The target is a DUF4160 domain-containing protein from Alphaproteobacteria.

Target sequence: MMTTVTQIGKIKISVYADDHNPPHFHVASPEAVAIVRIRDVVVIGGDEAHAHVKVAIEWAKRHRERIALVWIEMNG

Starting nanobody, numbered sequentially along the chain: QVQLQESGGGLVQAGGSLRLSCAASGSTFSLYAYGWYRQAPGKQRELLASIYSDGSTNYADSVKDRFTISRDNAKNTVYLQINSLKPEDTAVYYCNSVLGISLDEDFLYWGQGTQVTVSS

All structures and binding effects described here are computed predictions, not laboratory measurements.

In the first trial, the sequence containing G100S is predicted to bind the target much more loosely than the starting design. G100, in the binder's CDR3, has no steady contact with the target, yet with serine there the complex cannot be modelled with confidence. Glycine may allow a backbone shape that this version of the loop needs.

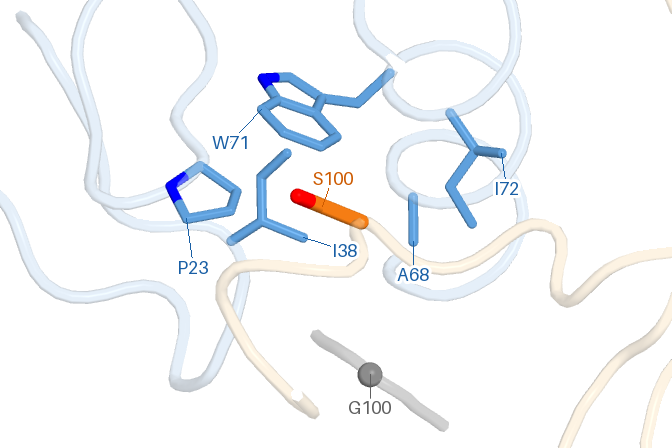
G100S overlaid on the earlier pose near target P23, I38, A68, W71 and I72, with the old side chain gray, the new one orange and target residues blue. Throughout, dashed lines are the polar contacts of just the one model drawn; the text counts only contacts that most of the models share.

The next trial evaluates Y52G, and the resulting binder is predicted to be far looser than the best design so far, still the starting one. The CDR2 tyrosine lies against the target's helical residues E65 and R66, and the glycine variant has no reliable pose. Removing the ring probably takes away a broad surface for those long side chains to rest on.

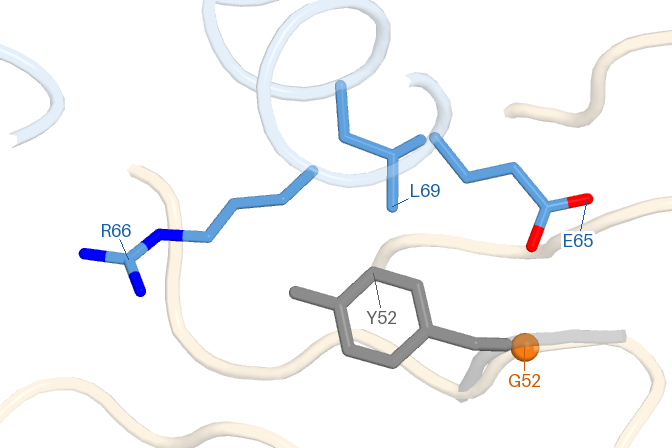
Y52G overlaid on the earlier pose, with target E65, R66 and L69.

N58W probably improves binding, according to the prediction. The CDR2 asparagine makes no lasting contact, whereas tryptophan reaches the target's R66. A large aromatic face suits both arginine's aliphatic stem and its flat, charged tip, which may explain the gain. The change is carried forward.

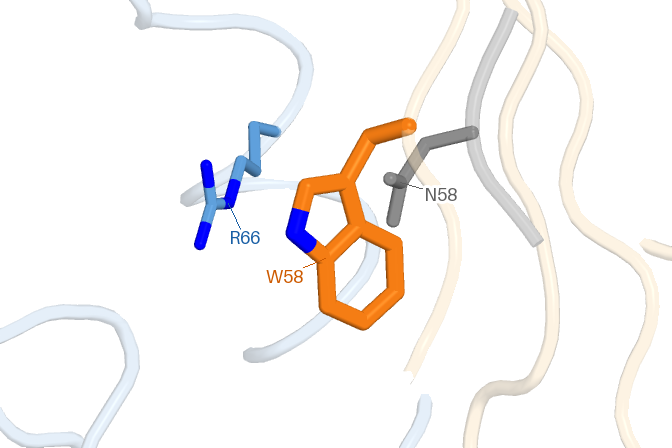
N58W beside target R66.

Taken on its own, S50M appears to disfavor predicted binding strongly. The small CDR2 serine only grazes the target's L69, and methionine leaves the binder without a dependable pose. Although methionine is a natural partner for leucine, there may be too little room for it here.

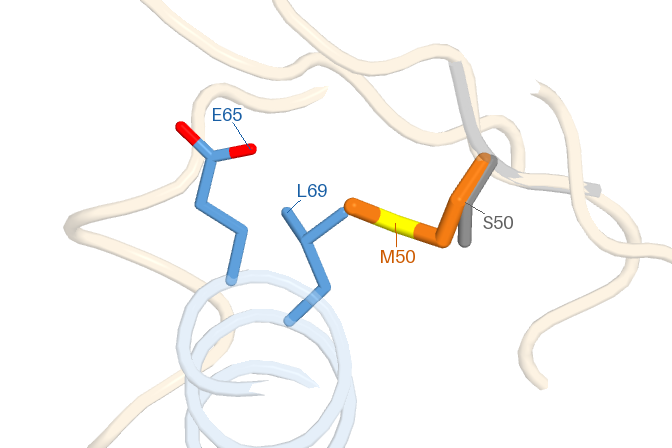
S50M overlaid on the earlier pose, with target E65 and L69.

The sequence containing G35N, Y52S and I101Q is predicted to bind much more loosely. In the best design so far, G35 of CDR1 brushes the target's L69, Y52 rests on target E65 and R66, and I101 of CDR3 lies against target R39 and R64. The variant cannot be placed confidently. Losing the tyrosine ring could be enough, given Y52G, but the three effects cannot be separated.

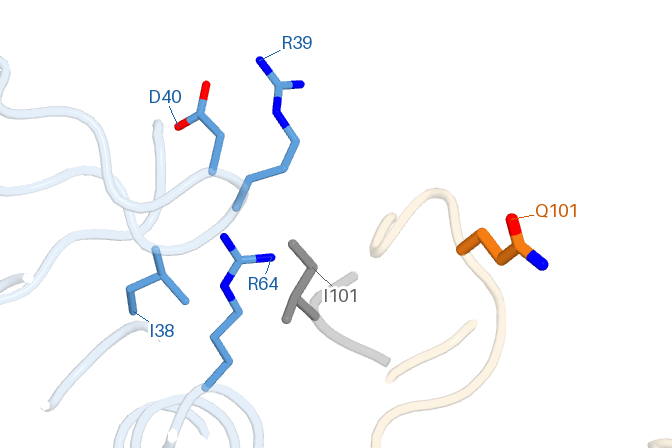
I101Q overlaid on the earlier pose, with target I38, R39, D40 and R64.

Y52T, S53T and W58N are evaluated together, and the resulting binder is predicted to be far looser than the best design so far. These CDR2 changes remove both aromatic rings from the target's R66 and add a branch to S53, which hydrogen-bonds to target E65 through its backbone and side chain. No trustworthy pose emerges. The missing rings are a plausible cause, though the threonine at 53 may contribute.

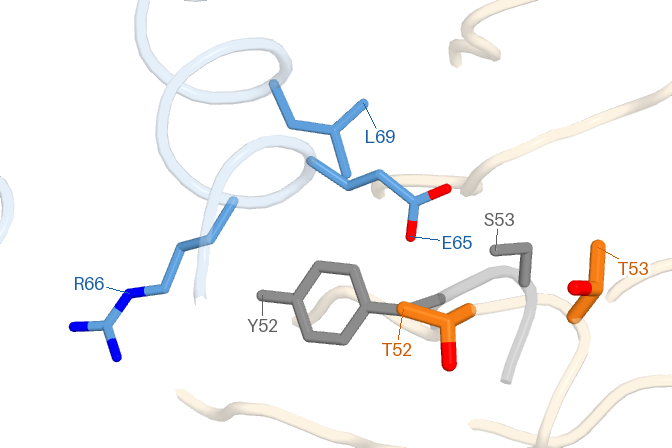
Y52T and S53T overlaid on the earlier pose, with target E65, R66 and L69.

The combination of L31Y, S50F and Y52R probably impairs binding severely, as modelled. L31 of CDR1 and S50 only skim the target's E65 and L69, respectively, while Y52 covers target E65 and R66. The variant's position on the target is uncertain. Phenylalanine may crowd L69, and arginine would bring positive charge near R66, but no single change can be blamed.

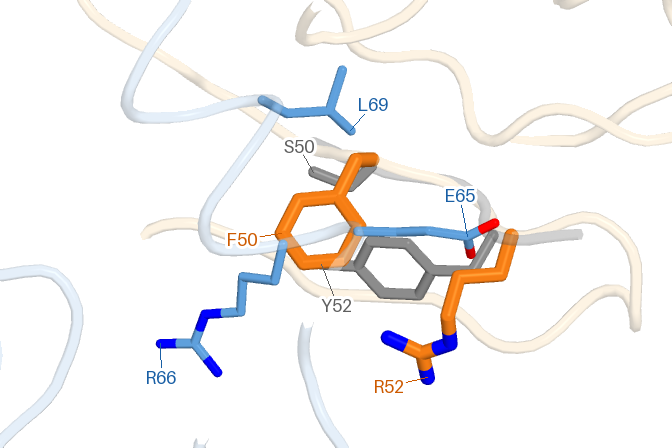
Y52R and S50F overlaid on the earlier pose, with target E65, R66 and L69.

By itself, L108S appears binding-neutral in the prediction. The CDR3 leucine leans on the target's W71, and serine makes no steady contact in its place. That hydrophobic contact seems to be worth little in this design. The best design so far still carries only N58W.

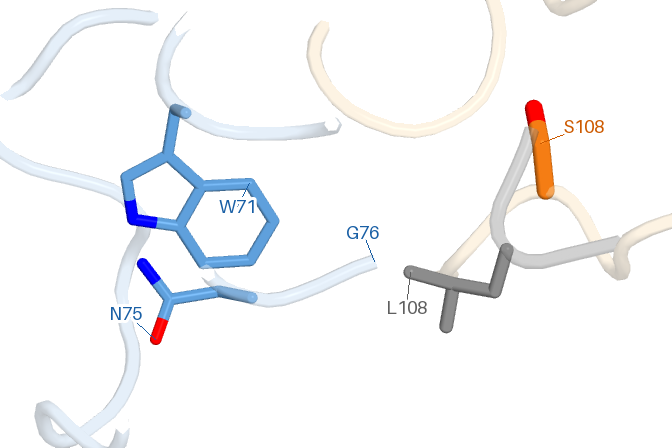
L108S with target W71, N75 and G76.

The sequence containing L99N, G100S and E105V, all in CDR3, is predicted to bind much more tightly. Position 99 makes no steady contact before or after. S100 settles against the target's E65, which glycine only brushed. V105 meets target P23, W71 and I72, a nonpolar patch that should suit valine better than the charged glutamate, which had no stable contact. The binder's L103 also gains target R64 and E65, and its L108 gains target I72, suggesting that the loop has reseated.

G100S alone was strongly unfavorable in the starting design, so its effect probably depends on the surrounding sequence. No change can claim the gain individually, and all three are carried forward.

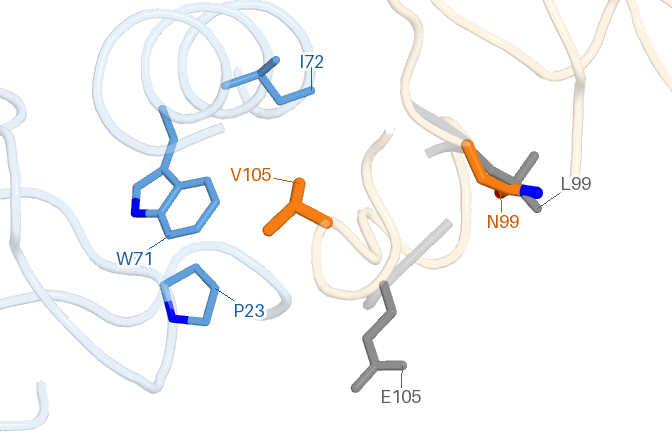
E105V and L99N near target P23, W71 and I72, with the old binder overlaid on the new pose.

With S53G under evaluation, the resulting binder is predicted to be looser than the best design so far. Glycine keeps the backbone hydrogen bond to the target's E65 but cannot supply the one from serine's hydroxyl. The framework residue L47 also loses touch with target V70. The hydroxyl, a good donor for a carboxylate, likely accounts for the difference.

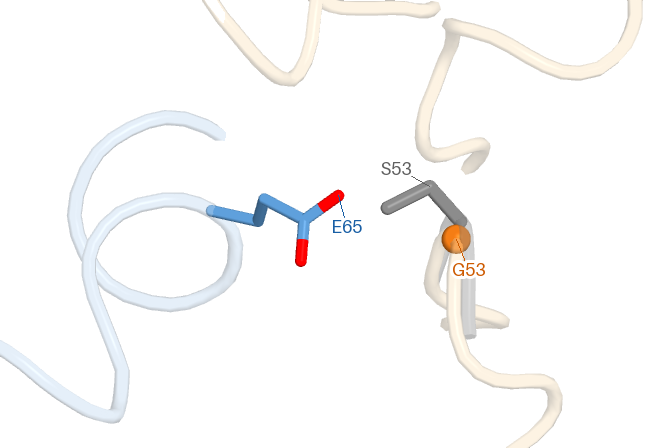
S53G beside target E65.

A33V probably impairs binding greatly, the prediction indicates. The CDR1 alanine sits against the target's E65, and valine reaches target L69 as well. However, the binder's V98 loses L69, and its L47 stops packing against target E73. The branched side chain may wedge the surfaces apart, so that its added contact costs better ones nearby.

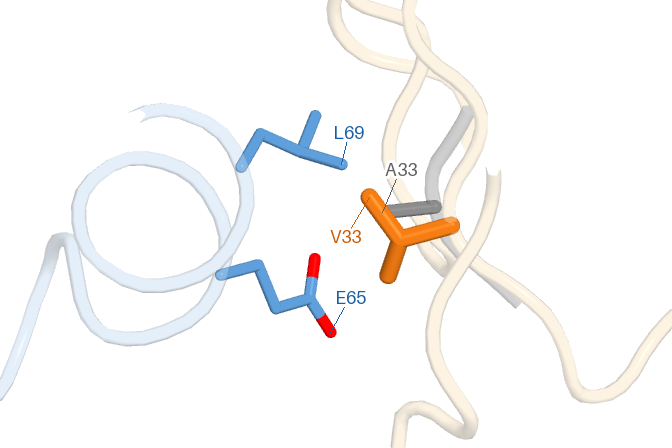
A33V with target E65 and L69.

Considered alone, L52 in place of tyrosine, the change Y52L, appears to disfavor predicted binding. In the best design so far, the ring spans the target's E65, R66 and L69, while leucine retains only E65. Hydrophobic character is apparently insufficient, and the ring's breadth seems to matter, consistent with the earlier replacements here.

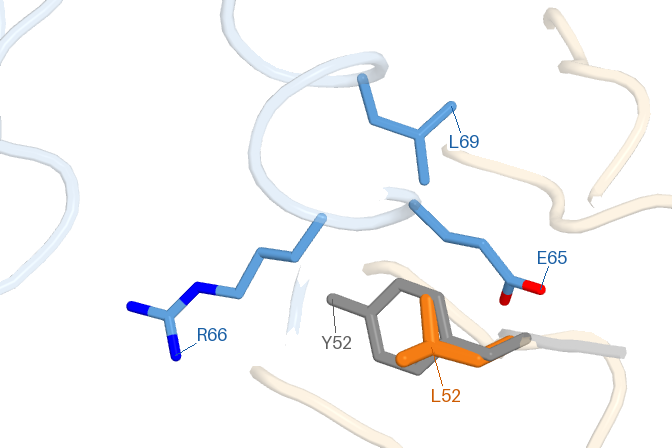
Y52L with target E65, R66 and L69.

The sequence containing V98I is predicted to bind with roughly unchanged tightness. This CDR3 valine touches the target's A68 and L69, and isoleucine extends to target I72. Meanwhile, the binder's V105 loses I72, and its L103 trades target E65 for I38. The extra carbon seems to redistribute the packing without improving it, and valine stays.

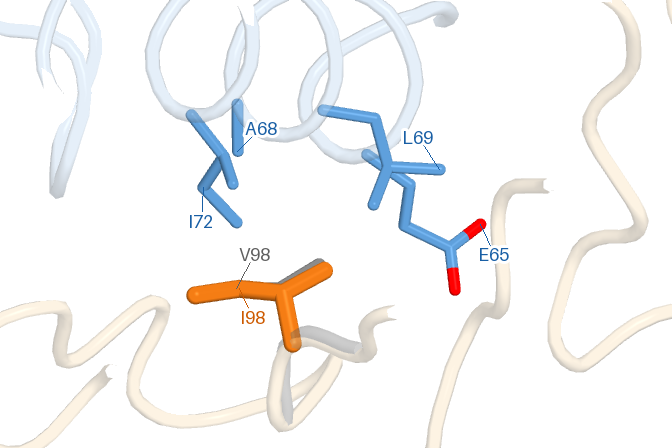
V98I with target E65, A68, L69 and I72.

L108S is evaluated again, now in the altered CDR3, and the resulting binder is predicted to be tighter than the best design so far. Leucine touches the target's W71 and I72, whereas serine keeps only I72, and the binder's L47 loses target V70. These losses do not explain the gain. The change is carried forward, and its earlier neutral result suggests that the benefit depends on the neighboring loop residues.

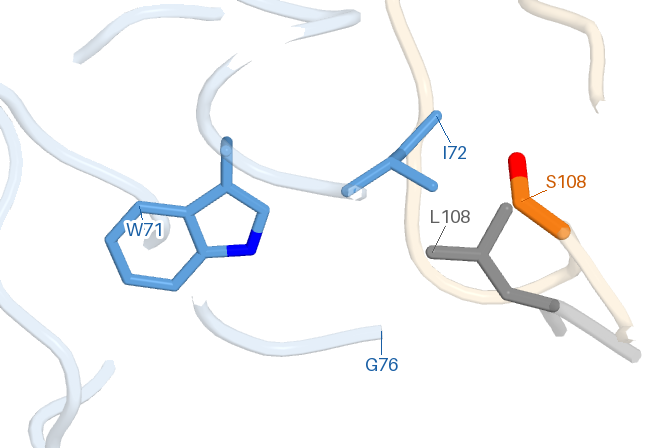
L108S with target W71, I72 and G76.

V98I, repeated with S108 in place, probably makes no real difference to predicted binding. Isoleucine again adds the target's I72 to valine's contacts with A68 and L69, this time without losses elsewhere. Either branched hydrophobic residue seems adequate for this stretch of helix, and valine is retained.

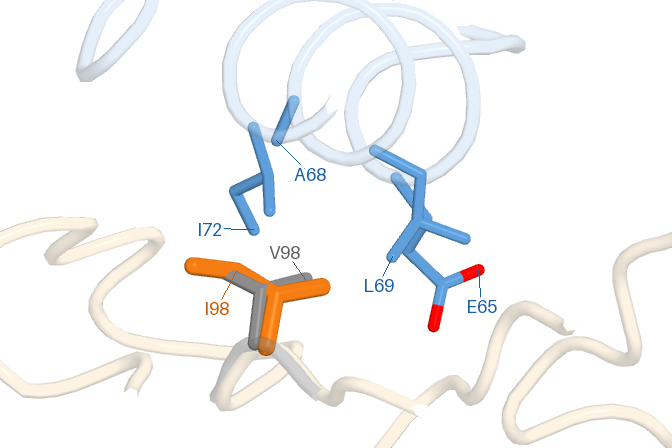
V98I beside target E65, A68, L69 and I72.

Taken together, S100G, S102L and V105E appear to disfavor predicted binding strongly. S100 hydrogen-bonds to and rests on the target's E65, while glycine instead makes a backbone hydrogen bond to target R64. S102 grazes target R39, and leucine finds no steady partner. V105 covers target P23, A68, W71 and I72, all of which glutamate gives up.

The binder's L103 also loses target R39 and E65, and its S108 loses I72. A new salt bridge from binder D104 to R39 and a contact from binder L47 to target V70 do not compensate. Uncovering the nonpolar patch is a likely cause, though this trial does not isolate it.

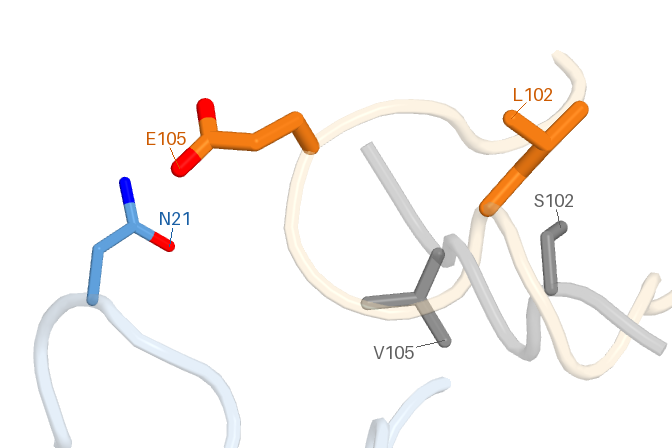
V105E and S102L near target N21, with the old binder overlaid on the new pose.

The sequence containing D106K is predicted to bind about as tightly as the best design so far. The CDR3 aspartate has no steady contact, while lysine reaches the target's P23. The binder's L47 gains target V70, and its L103 loses target R39. This position seems to tolerate either charge, and the change is not kept.

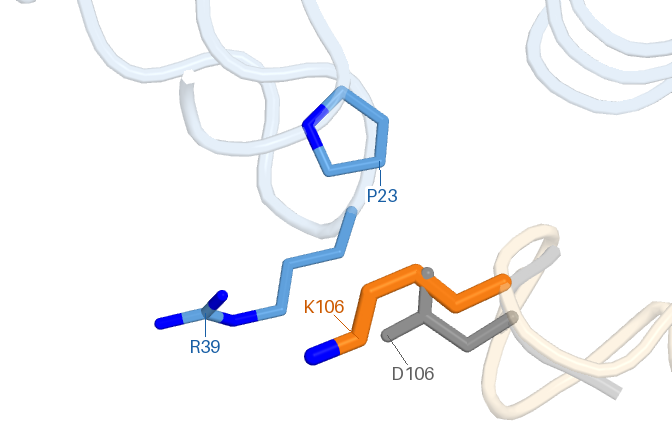
D106K with target P23 and R39.

The best design overall carries N58W, L99N, G100S, E105V and L108S. It has a confidently modelled interface and is predicted to bind far more tightly than the starting nanobody.

Final sequence: QVQLQESGGGLVQAGGSLRLSCAASGSTFSLYAYGWYRQAPGKQRELLASIYSDGSTWYADSVKDRFTISRDNAKNTVYLQINSLKPEDTAVYYCNSVNSISLDVDFSYWGQGTQVTVSS

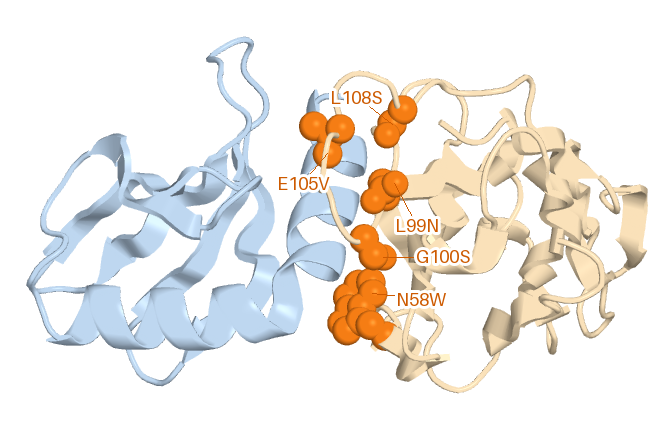
The whole final complex, with the target pale blue, the binder pale orange and side chains that differ from the start shown as orange spheres.

The predictions favor a binder that follows the target's helix from R64 to E73. Target R66 is best served by aromatic rings at binder positions 52 and 58. Target E65 favors small hydrogen-bond donors, S53 and, in the final CDR3, S100. That loop places V105 on the target's nonpolar P23, A68, W71 and I72, and L103 along target R39, R64 and E65. Binder position 98 accepts valine or isoleucine against target A68 and L69, and serine is preferred to leucine at binder position 108 in this setting.

The remaining contacts are untested. The framework's Y37 and W110 hydrogen-bond to the backbone of target L69 and G76, L47 rests on target L69 and E73, and Q44 touches target M1. In CDR3, N96 meets target I72.

The predictions argue against added bulk at binder positions 33 and 50, against losing the ring at 52 or the hydroxyl at 53, and, less directly, against glutamate at 105. They favor keeping N99, S100 and V105 as a set, since the same CDR3 change can fare differently as the sequence around it changes.